Student: The surface this antibody Fv covers is mostly strands, with a few loop residues, on a KTSC domain-containing protein from Bacteroidota.

The target sequence is MPSSVVLRINYHLELKALTVTFISGEIYLYENVPEKIYKEFKASVSKGNYLNRKIKKCYRAKKVL

The starting binder is VH: QVQLQQSGPELVRPGVSVKISCKGSGYDFGYHLLHWVKQSHAESLEWIGVINALFSKRNYNQKFKDKATMTVDISSSTAYLELARLTSEDSAIYYCARDKYPLLFIDYWGQGTLVTVSS VL: DIVMTQTPKFLLVSAGDKVTITCKASQSDYFLFTWYQQKPGQSPKLLIYYLRLRAAGVPDRFTGSGYGTDFTFTISTVQAEDLAVYFCQQSYGRLNTFGGGTKVEIK

Folding the sequences together gives this model.
């Protein structure tokens, strides 16, 4: 199973695109993510828990690498 | 500023291998992704693969998986493409191209390396 | 397999004409879609990314759009320096797929 440990998150406001990079080097792009969700994710204590609980449930993912 | 300087033209015989280089400068080489692209003629671009140098993570186009090997030396900011068992169909211009992390689009191309496989 | 069909393959136009180039993908999410310009003897150059955003320094006459699996690139008033081959490209299904190119020549 790929690691779920989040290394880095990035957000492009105009496109509402959220990029999540894991310590494994895997990169996922989440589409149509509101800025509010990005800010909550960025502020969360556990990126992995927030990702699984909130983002994966609500937004389409695209594995880029 | 940003530069991708590729090695010079190669004229090689069929059946041998060639290794071409792509040296990046003006940016954090390990932060962004790097693609290799083959151009066989003016209207034919084929994606070979992408490498995330920092994590040694590679994704190859299945068509090239037995032909091409991508490697990186981060300390010298240089990427390499090795092409095995060359035939005339491998004659092409080979580009390295930077994929701009985190937005994930190719924003800069090297000047290309001409590989000519002569019989 | 993902097939990208780019049309037309060739255009001969006059300066000031509108150029329209179409790419159709067999599968797409219309999200990571890019257009490049390759002038004679040069490397490809980024024009449009994320479907419709112009790269820095790219003039307003270049625009991109798309819906579903159909993508359009337009030069509103073509100029002599726009002589080039134009390519579309998408990133989908962990593949990067280029269109077959459109050669634009100016009379």
């Amino acid at each position: 199973m790929p690691s779920s440990v989040v290394l880095r998150i990035n957000y492009h406001l105009e496109l509402k695109a959220l990029t999540v990079t894991f310590i494994s080097g895997e990169i996922y792009l989440y589409e149509n993510v509101p800025e509010k969700i990005y800010k909550e994710f960025k502020a969360s204590v556990s990126k992995g828990n927030y990702l699984n609980r909130k983002i994966k449930k609500c937004y389409r993912a695209k594995k880029v690498l | 500023q940003v530069q991708l300087q590729q090695s010079g033209p190669e004229l090689v015989r069929p059946g041998v291998s060639v290794k071409i280089s792509c040296k990046g400068s003006g940016y954090d080489f390990g932060y962004h992704l790097l693609h290799w692209v083959k151009q066989s003629h003016a209207e034919s671009l084929e994606w070979i693969g992408v490498i995330n140098a920092l994590f040694s993570k590679r994704n190859y186009n299945q068509k090239f998986k037995d032909k091409a090997t991508m490697t990186v030396d981060i300390s010298s900011s240089t990427a390499y493409l090795e092409l095995a068992r060359l035939t005339s169909e491998d004659s092409a211009i080979y580009y390295c191209a930077r994929d701009k992390y985190p937005l994930l689009f190719i924003d800069y191309w090297g000047q290309g390396t001409l590989v000519t496989v002569s019989s | 397999d993902i097939v990208m069909t780019q049309t037309p393959k060739f255009l001969l136009v006059s300066a000031g004409d509108k150029v329209t180039i179409t790419c159709k993908a067999s599968q797409s999410d219309y999200f990571l879609f890019t257009w490049y310009q390759q002038k004679p003897g040069q490397s490809p150059k980024l024009l449009i990314y994320y479907l419709r955003l112009r790269a820095a320094g790219v003039p307003d006459r270049f625009t991109g759009s798309g819906y579903g699996t159909d993508f359009t690139f337009t030069i509103s008033t073509v100029q002599a320096e726009d002589l080039a081959v134009y390519f579309c490209q998408q990133s989908y299904g962990r593949l990067n797929t280029f269109g077959g190119g459109t050669k634009v020549e100016i009379k």

How should I read the contacts?

Tutor: H: and L: mark the binder's heavy and light chains, each numbered sequentially, and unprefixed residues belong to the target. All structures and binding outcomes here are computed, not measured. The heavy chain lies across Leu7, Asn10, Thr19, Ile27 and Leu65, while the light chain covers Leu15, Glu31 and Lys62. Each mutant is compared with the parent, the best design so far.

Student: L:Asp29, in CDR-L1, forms a salt bridge with Lys62 and sits near Glu31. Is L:Asp29→Val expected to keep, gain or lose binding?

Tutor: It is predicted to gain, and becomes the parent. Valine makes no steady contact, but H:Tyr31 now meets Arg8 and L:Tyr30 hydrogen-bonds to the Leu15 backbone. Relieving repulsion from Glu31 may be worth more than the salt bridge.

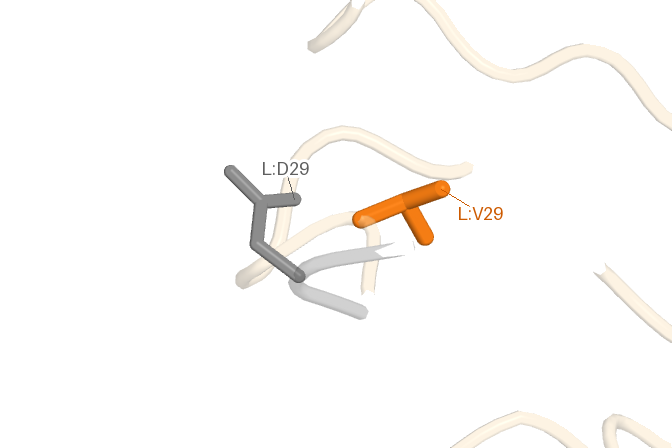
L:Asp29→Val, with the old binder overlaid on the new pose and no target residue close enough to draw; close-ups show old side chains gray, new ones orange and target residues blue. Only one of the repeated predictions is pictured each time, with dashes for its possible hydrogen bonds; the text counts only contacts that most of the models share.

Student: H:Tyr31 rests on Arg8, and H:Asn52 touches Leu65 and bonds to the Gly25 backbone. L:Tyr30 lies against Leu29 and Glu31, bonding to the backbone of Leu15, Lys16 and Asn32. Do H:Tyr31→Ala, H:Asn52→Val and L:Tyr30→His together bind more tightly or more loosely?

Tutor: Far more loosely, in the prediction. Alanine makes a backbone bond to Arg8, but valine keeps only Leu65 and histidine only Glu31. The lost hydrogen bonds may matter, though no single mutation can be blamed.

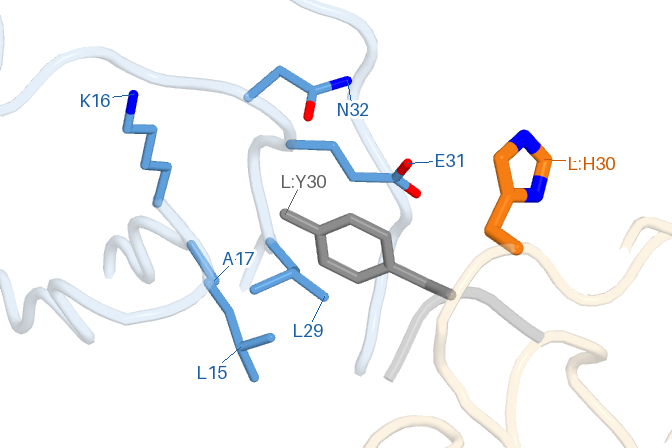
L:Tyr30→His with target residues Leu15, Lys16, Leu29, Glu31 and Asn32.

Student: Is L:Tyr30→Glu alone, replacing that same backbone-bonding ring, a gain or a loss?

Tutor: A predicted loss. Glutamate finds a salt bridge with Arg60, but gives up the backbone bonds and brings negative charge near Glu31, which probably outweighs it.

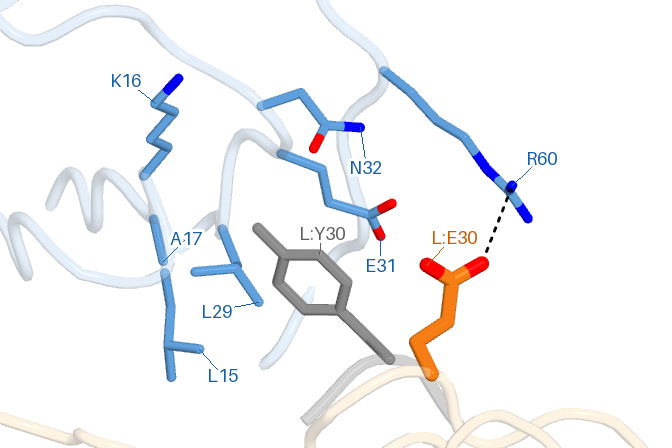
L:Tyr30→Glu with target residues Leu15, Glu31, Asn32 and Arg60.

Student: H:Pro102, in CDR-H3, sits against Asn10 and Thr19, its backbone bonded to His12. What is expected of H:Pro102→Ile?

Tutor: It is likely to lose binding. Isoleucine contacts Ile27 instead, and H:Asn52 loses Gly25 and Leu65. Proline's ring restricts the backbone, which may help the loop fit these strands.

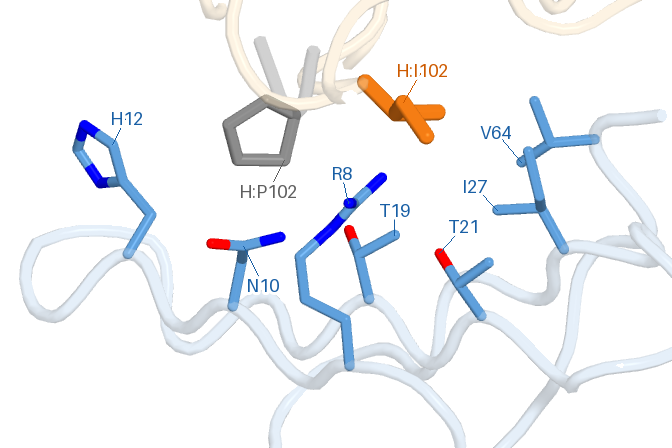
H:Pro102→Ile with target residues Asn10, His12, Thr19 and Ile27.

Student: Back at L:Tyr30, with its backbone bonds and its contacts to Leu29 and Glu31, is L:Tyr30→Leu tighter or looser?

Tutor: Much looser, as modelled. Leucine keeps only Glu31, and a new salt bridge from L:Arg52 to Glu14 does not compensate. Every replacement so far loses the backbone bonds, suggesting this pose needs tyrosine's reach and hydroxyl.

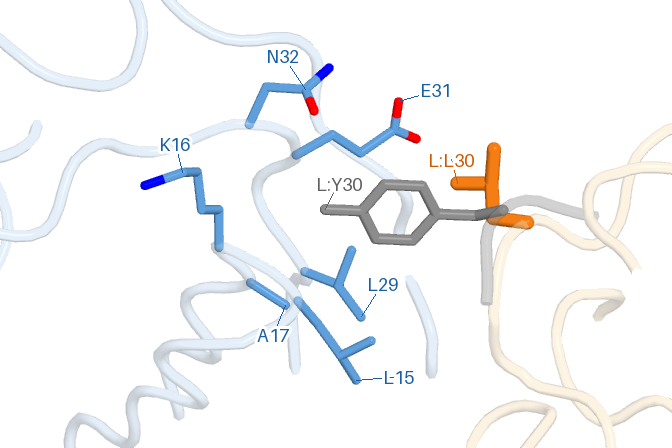
L:Tyr30→Leu with target residues Leu15, Lys16, Leu29, Glu31 and Asn32.

Student: Nearby, L:Leu32 only grazes Leu29. Is L:Leu32→Tyr a gain or a loss?

Tutor: A computed gain, and it is carried forward. Tyrosine hydrogen-bonds to Glu31 and lies against Lys62. A ring with a hydroxyl plausibly suits both lysine's long hydrocarbon stem and the acid. The pose also shifts, with H:Pro102 now bonding to Thr19, so the benefit may not all be local.

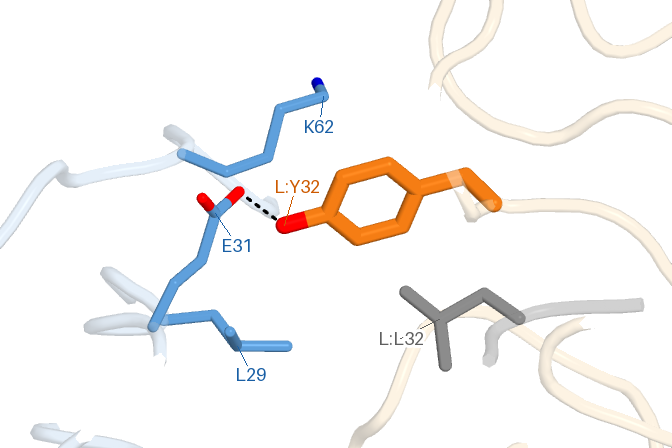
L:Leu32→Tyr with target residues Leu29, Glu31 and Lys62.

Student: Besides that backbone bond to Thr19, H:Pro102 now touches Ile27 and Val64. Does H:Pro102→Tyr keep, gain or lose binding?

Tutor: The prediction is that it loses. Tyrosine touches Thr19 and Ile27, but the bond and the Val64 contact go, and H:Leu103 leaves Leu15. The larger residue seems to unsettle the loop.

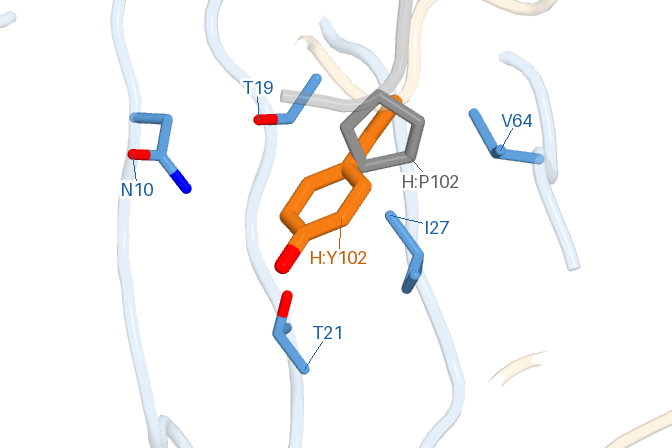
H:Pro102→Tyr with target residues Thr19, Ile27 and Val64.

Student: L:Arg94, in CDR-L3, has no lasting target contact in this parent. Is L:Arg94→Leu tighter or looser?

Tutor: Neither; it is predicted to bind about as well, so the parent stays. Leucine is equally out of contact, which probably explains the indifference.

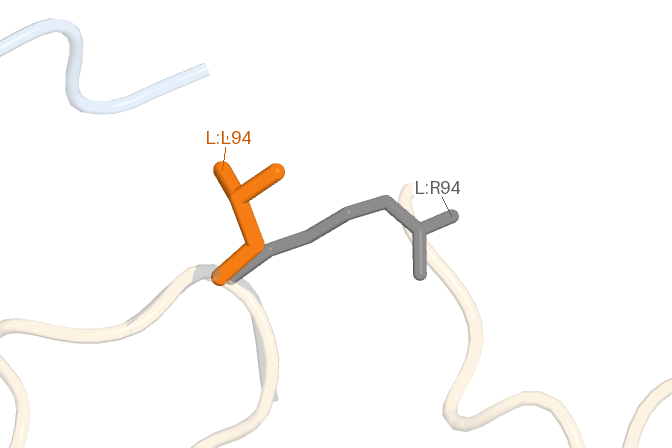
L:Arg94→Leu, with no target residue near enough to draw.

Student: H:Tyr31, in CDR-H1, leans on Arg8. Is H:Tyr31→Phe a gain or a loss?

Tutor: Seemingly a wash, by the prediction, and arginine's partner stays tyrosine. Phenylalanine makes the same contact, so the hydroxyl appears dispensable.

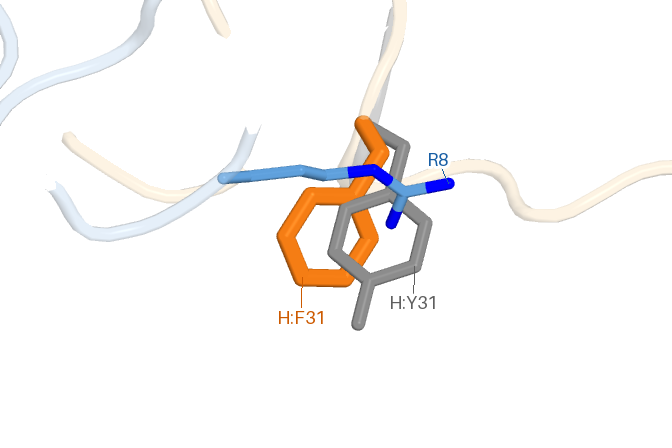
H:Tyr31→Phe with target residue Arg8.

Student: And is H:Tyr31→Asp, putting an acid where that ring meets Arg8, expected to keep, gain or lose binding?

Tutor: It is expected to lose. A salt bridge forms, but H:Pro102 loses Ile27 and Val64, and H:Leu104 loses Lys62. Arginine's flat, charged end can pair well with an aromatic face, perhaps better here than with a short acid that must shed water.

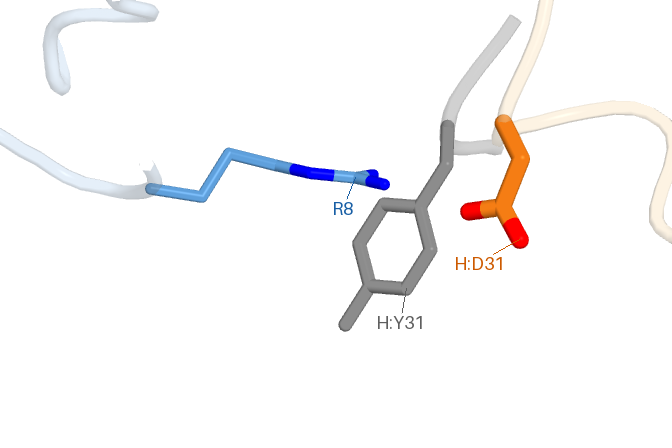
H:Tyr31→Asp with target residue Arg8.

Student: H:Asn52, in CDR-H2, now just brushes Gly25, Ile27 and Leu65. Is H:Asn52→Leu tighter or looser?

Tutor: It binds about as well in the model and is not adopted. Leucine sits more firmly against those residues, but H:Leu33 loses Leu65, so the changes may cancel.

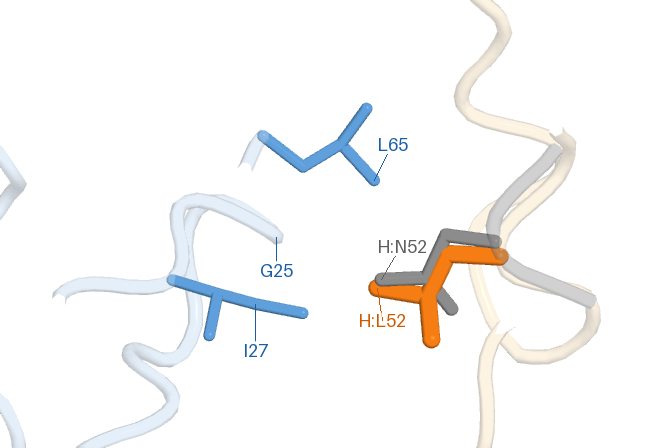
H:Asn52→Leu with target residues Gly25, Ile27 and Leu65.

Student: Its neighbor H:Ile51 has only slight contact with Leu65. Is H:Ile51→Tyr a gain or a loss?

Tutor: A predicted loss. Tyrosine makes no steady target contact, and the interface offers little explanation. The ring might disturb the antibody's own packing.

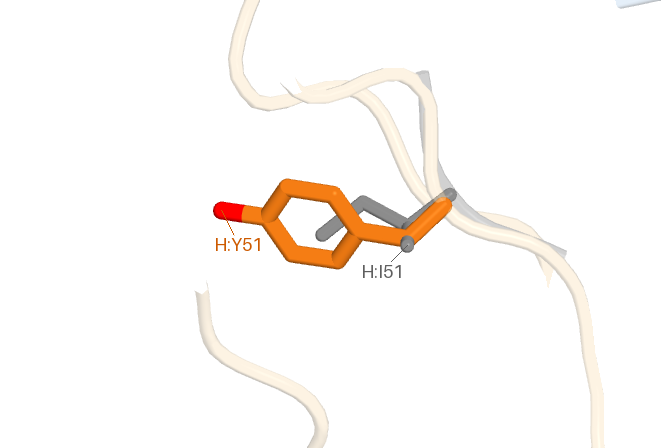
H:Ile51→Tyr, with no target residue near enough to draw.

Student: H:Leu54 lightly touches Leu7. What is expected of H:Leu54→Ala?

Tutor: It is likely to keep its binding, and the parent stands. Alanine no longer reaches the target, so that light touch apparently contributes little.

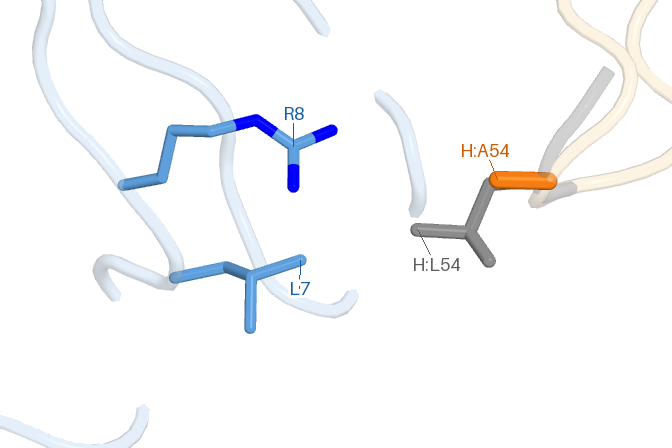
H:Leu54→Ala with target residues Leu7 and Arg8.

Student: H:Tyr31 meets Arg8, H:Pro102 engages Thr19, Ile27 and Val64, and L:Phe31 touches Glu31. Are H:Tyr31→Phe, H:Pro102→Leu and L:Phe31→Tyr together tighter or looser?

Tutor: Neither, as computed, so none is kept. The rings retain their partners, while leucine holds only Ile27. Proline is evidently replaceable in this combination, though we cannot tell whether leucine is harmless or its cost is offset.

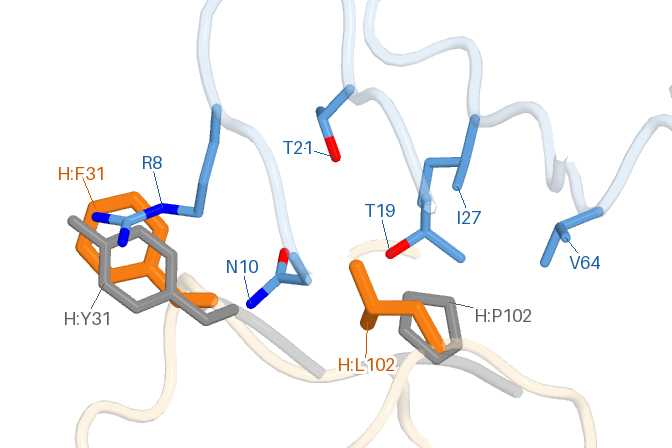
H:Pro102→Leu and H:Tyr31→Phe with target residues Arg8, Thr19, Ile27 and Val64.

Student: H:Phe55 covers Leu7, Ile23, Ser24 and Gly25. H:Tyr101 touches Asn10, and L:Leu53 touches Glu14 and Leu15. Are H:Phe55→Val, H:Tyr101→Gln and L:Leu53→Tyr together a gain or a loss?

Tutor: A predicted gain, making this mutant the parent. Valine keeps only Gly25, and the new tyrosine retains Glu14 and Leu15. Glutamine settles against Asn10, Tyr11 and Thr19. It hydrogen-bonds to Thr19 and the Ala17 backbone, and through its own backbone to Asn10. An amide both donates and accepts hydrogen bonds, which plausibly suits this polar patch, but no mutant isolates its contribution.

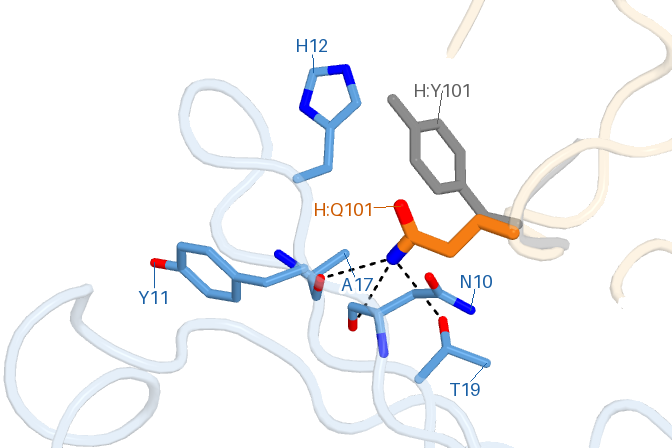
H:Tyr101→Gln with target residues Asn10, Tyr11, His12, Ala17 and Thr19.

Student: In this parent H:Asn52 bonds to the Gly25 backbone, L:Leu51 has no steady target contact, and L:Ser91 skims Lys62. Do H:Asn52→Leu, L:Leu51→Ala and L:Ser91→Gly keep, gain or lose binding?

Tutor: They are predicted to lose a great deal. The new leucine contacts Gly25, Ile27 and Leu65 without the hydrogen bond, alanine remains out of contact, and glycine still skims Lys62. H:Gln101 loses Tyr11 and its bond to Asn10. Since H:Asn52→Leu is neutral on the earlier parent, either its bond matters here or the smaller light-chain residues weaken support for the loops.

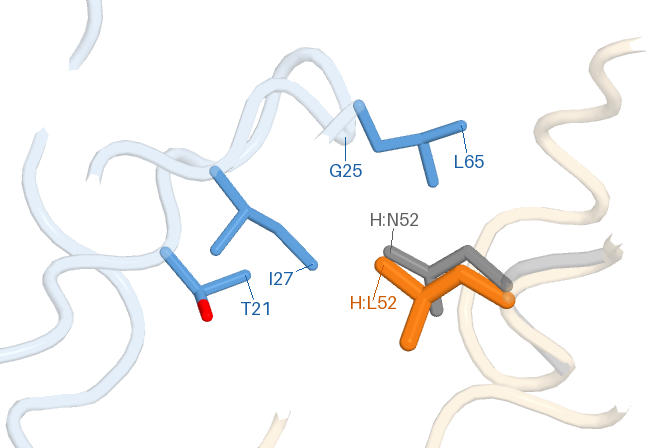
H:Asn52→Leu with target residues Thr21, Gly25, Ile27 and Leu65.

Student: H:Pro102 still bonds to Thr19 and nestles against it, Ile27 and Val64. Is H:Pro102→Lys tighter or looser?

Tutor: Looser, according to the model. Lysine bonds to Thr21 and touches Ile27, but loses Thr19 and Val64, while H:Gln101 again loses Tyr11 and its Asn10 bond. Proline may help position its neighbor.

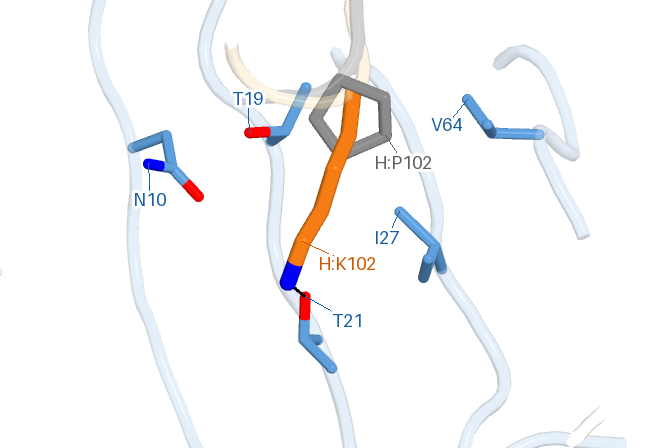
H:Pro102→Lys with target residues Thr19, Thr21, Ile27 and Val64.

Student: H:Tyr31 rests on Arg8, H:Asn59 grazes Leu65, and H:Leu103 spans His12 and Leu15. Are H:Tyr31→Arg, H:Asn59→His and H:Leu103→Val together a gain or a loss?

Tutor: A large predicted loss. Arginine puts positive charge against Arg8, histidine still only grazes Leu65, and the shorter valine keeps His12 but misses Leu15. H:Gln101 also parts from Asn10. Repulsion and lost packing are both plausible causes, and cannot be separated here.

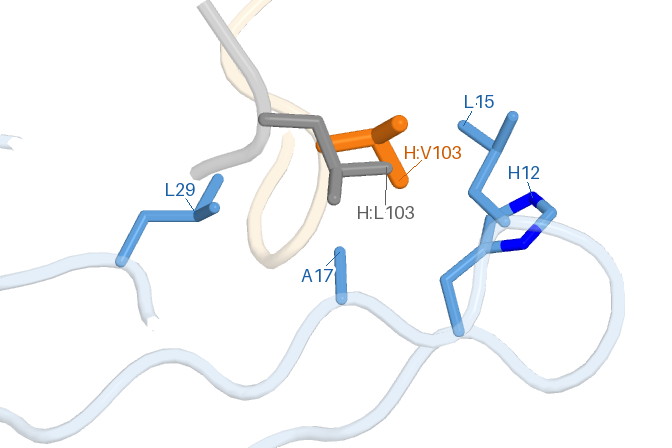
H:Leu103→Val with target residues His12, Leu15, Ala17 and Leu29.

Student: Which design comes out best overall?

Tutor: The one carrying L:Asp29→Val, L:Leu32→Tyr, H:Phe55→Val, H:Tyr101→Gln and L:Leu53→Tyr. It is predicted to bind far better than the start, and its interface is modelled with confidence.

Its sequence is VH: QVQLQQSGPELVRPGVSVKISCKGSGYDFGYHLLHWVKQSHAESLEWIGVINALVSKRNYNQKFKDKATMTVDISSSTAYLELARLTSEDSAIYYCARDKQPLLFIDYWGQGTLVTVSS VL: DIVMTQTPKFLLVSAGDKVTITCKASQSVYFYFTWYQQKPGQSPKLLIYYLRYRAAGVPDRFTGSGYGTDFTFTISTVQAEDLAVYFCQQSYGRLNTFGGGTKVEIK

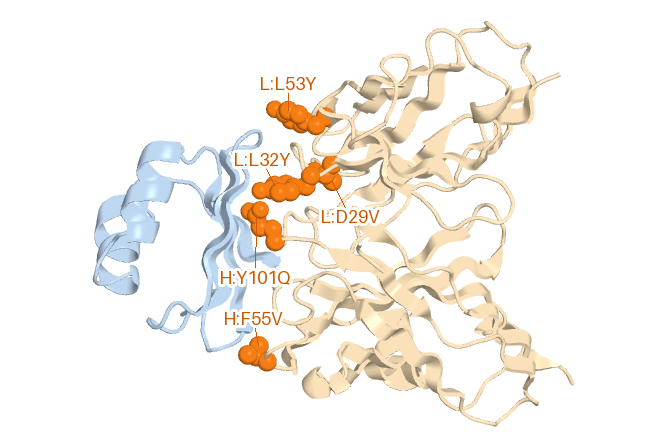
The final complex, with the target pale blue, the binder pale orange and side chains that differ from the start as orange spheres.

Student: So what does this target want from a binder?

Tutor: The predictions favor a CDR-H3 fitted closely to the strands. In the best design, H:Gln101 offers hydrogen bonds around Asn10, Ala17 and Thr19, though it arrives with other mutations. Compact H:Pro102 covers Thr19, Ile27 and Val64, and beats every replacement tried alone. Hydrophobic H:Leu103 reaches His12 and Leu15, and H:Leu104 reaches Lys62 and Val64. Alongside, H:Leu33 covers Ile27 and Leu65, and H:Asn52 bonds to Gly25.

Around the charged residues, the predictions favor aromatic rings: tyrosine or phenylalanine at H:31 for Arg8, and tyrosine at L:32 for Glu31 and Lys62. Tyrosines at L:49, L:50 and L:53 gather around Leu15. L:Tyr30 is also worth keeping, although that evidence comes from the earlier pose and it is not among the final contacts.

They disfavor acids at L:29 and L:30 near Glu31, a bulky ring at H:51, and probably positive charge facing Arg8. Above all, they warn against trading a well-placed ring for a salt bridge: at both L:30 and H:31 the bridge forms, yet predicted binding falls.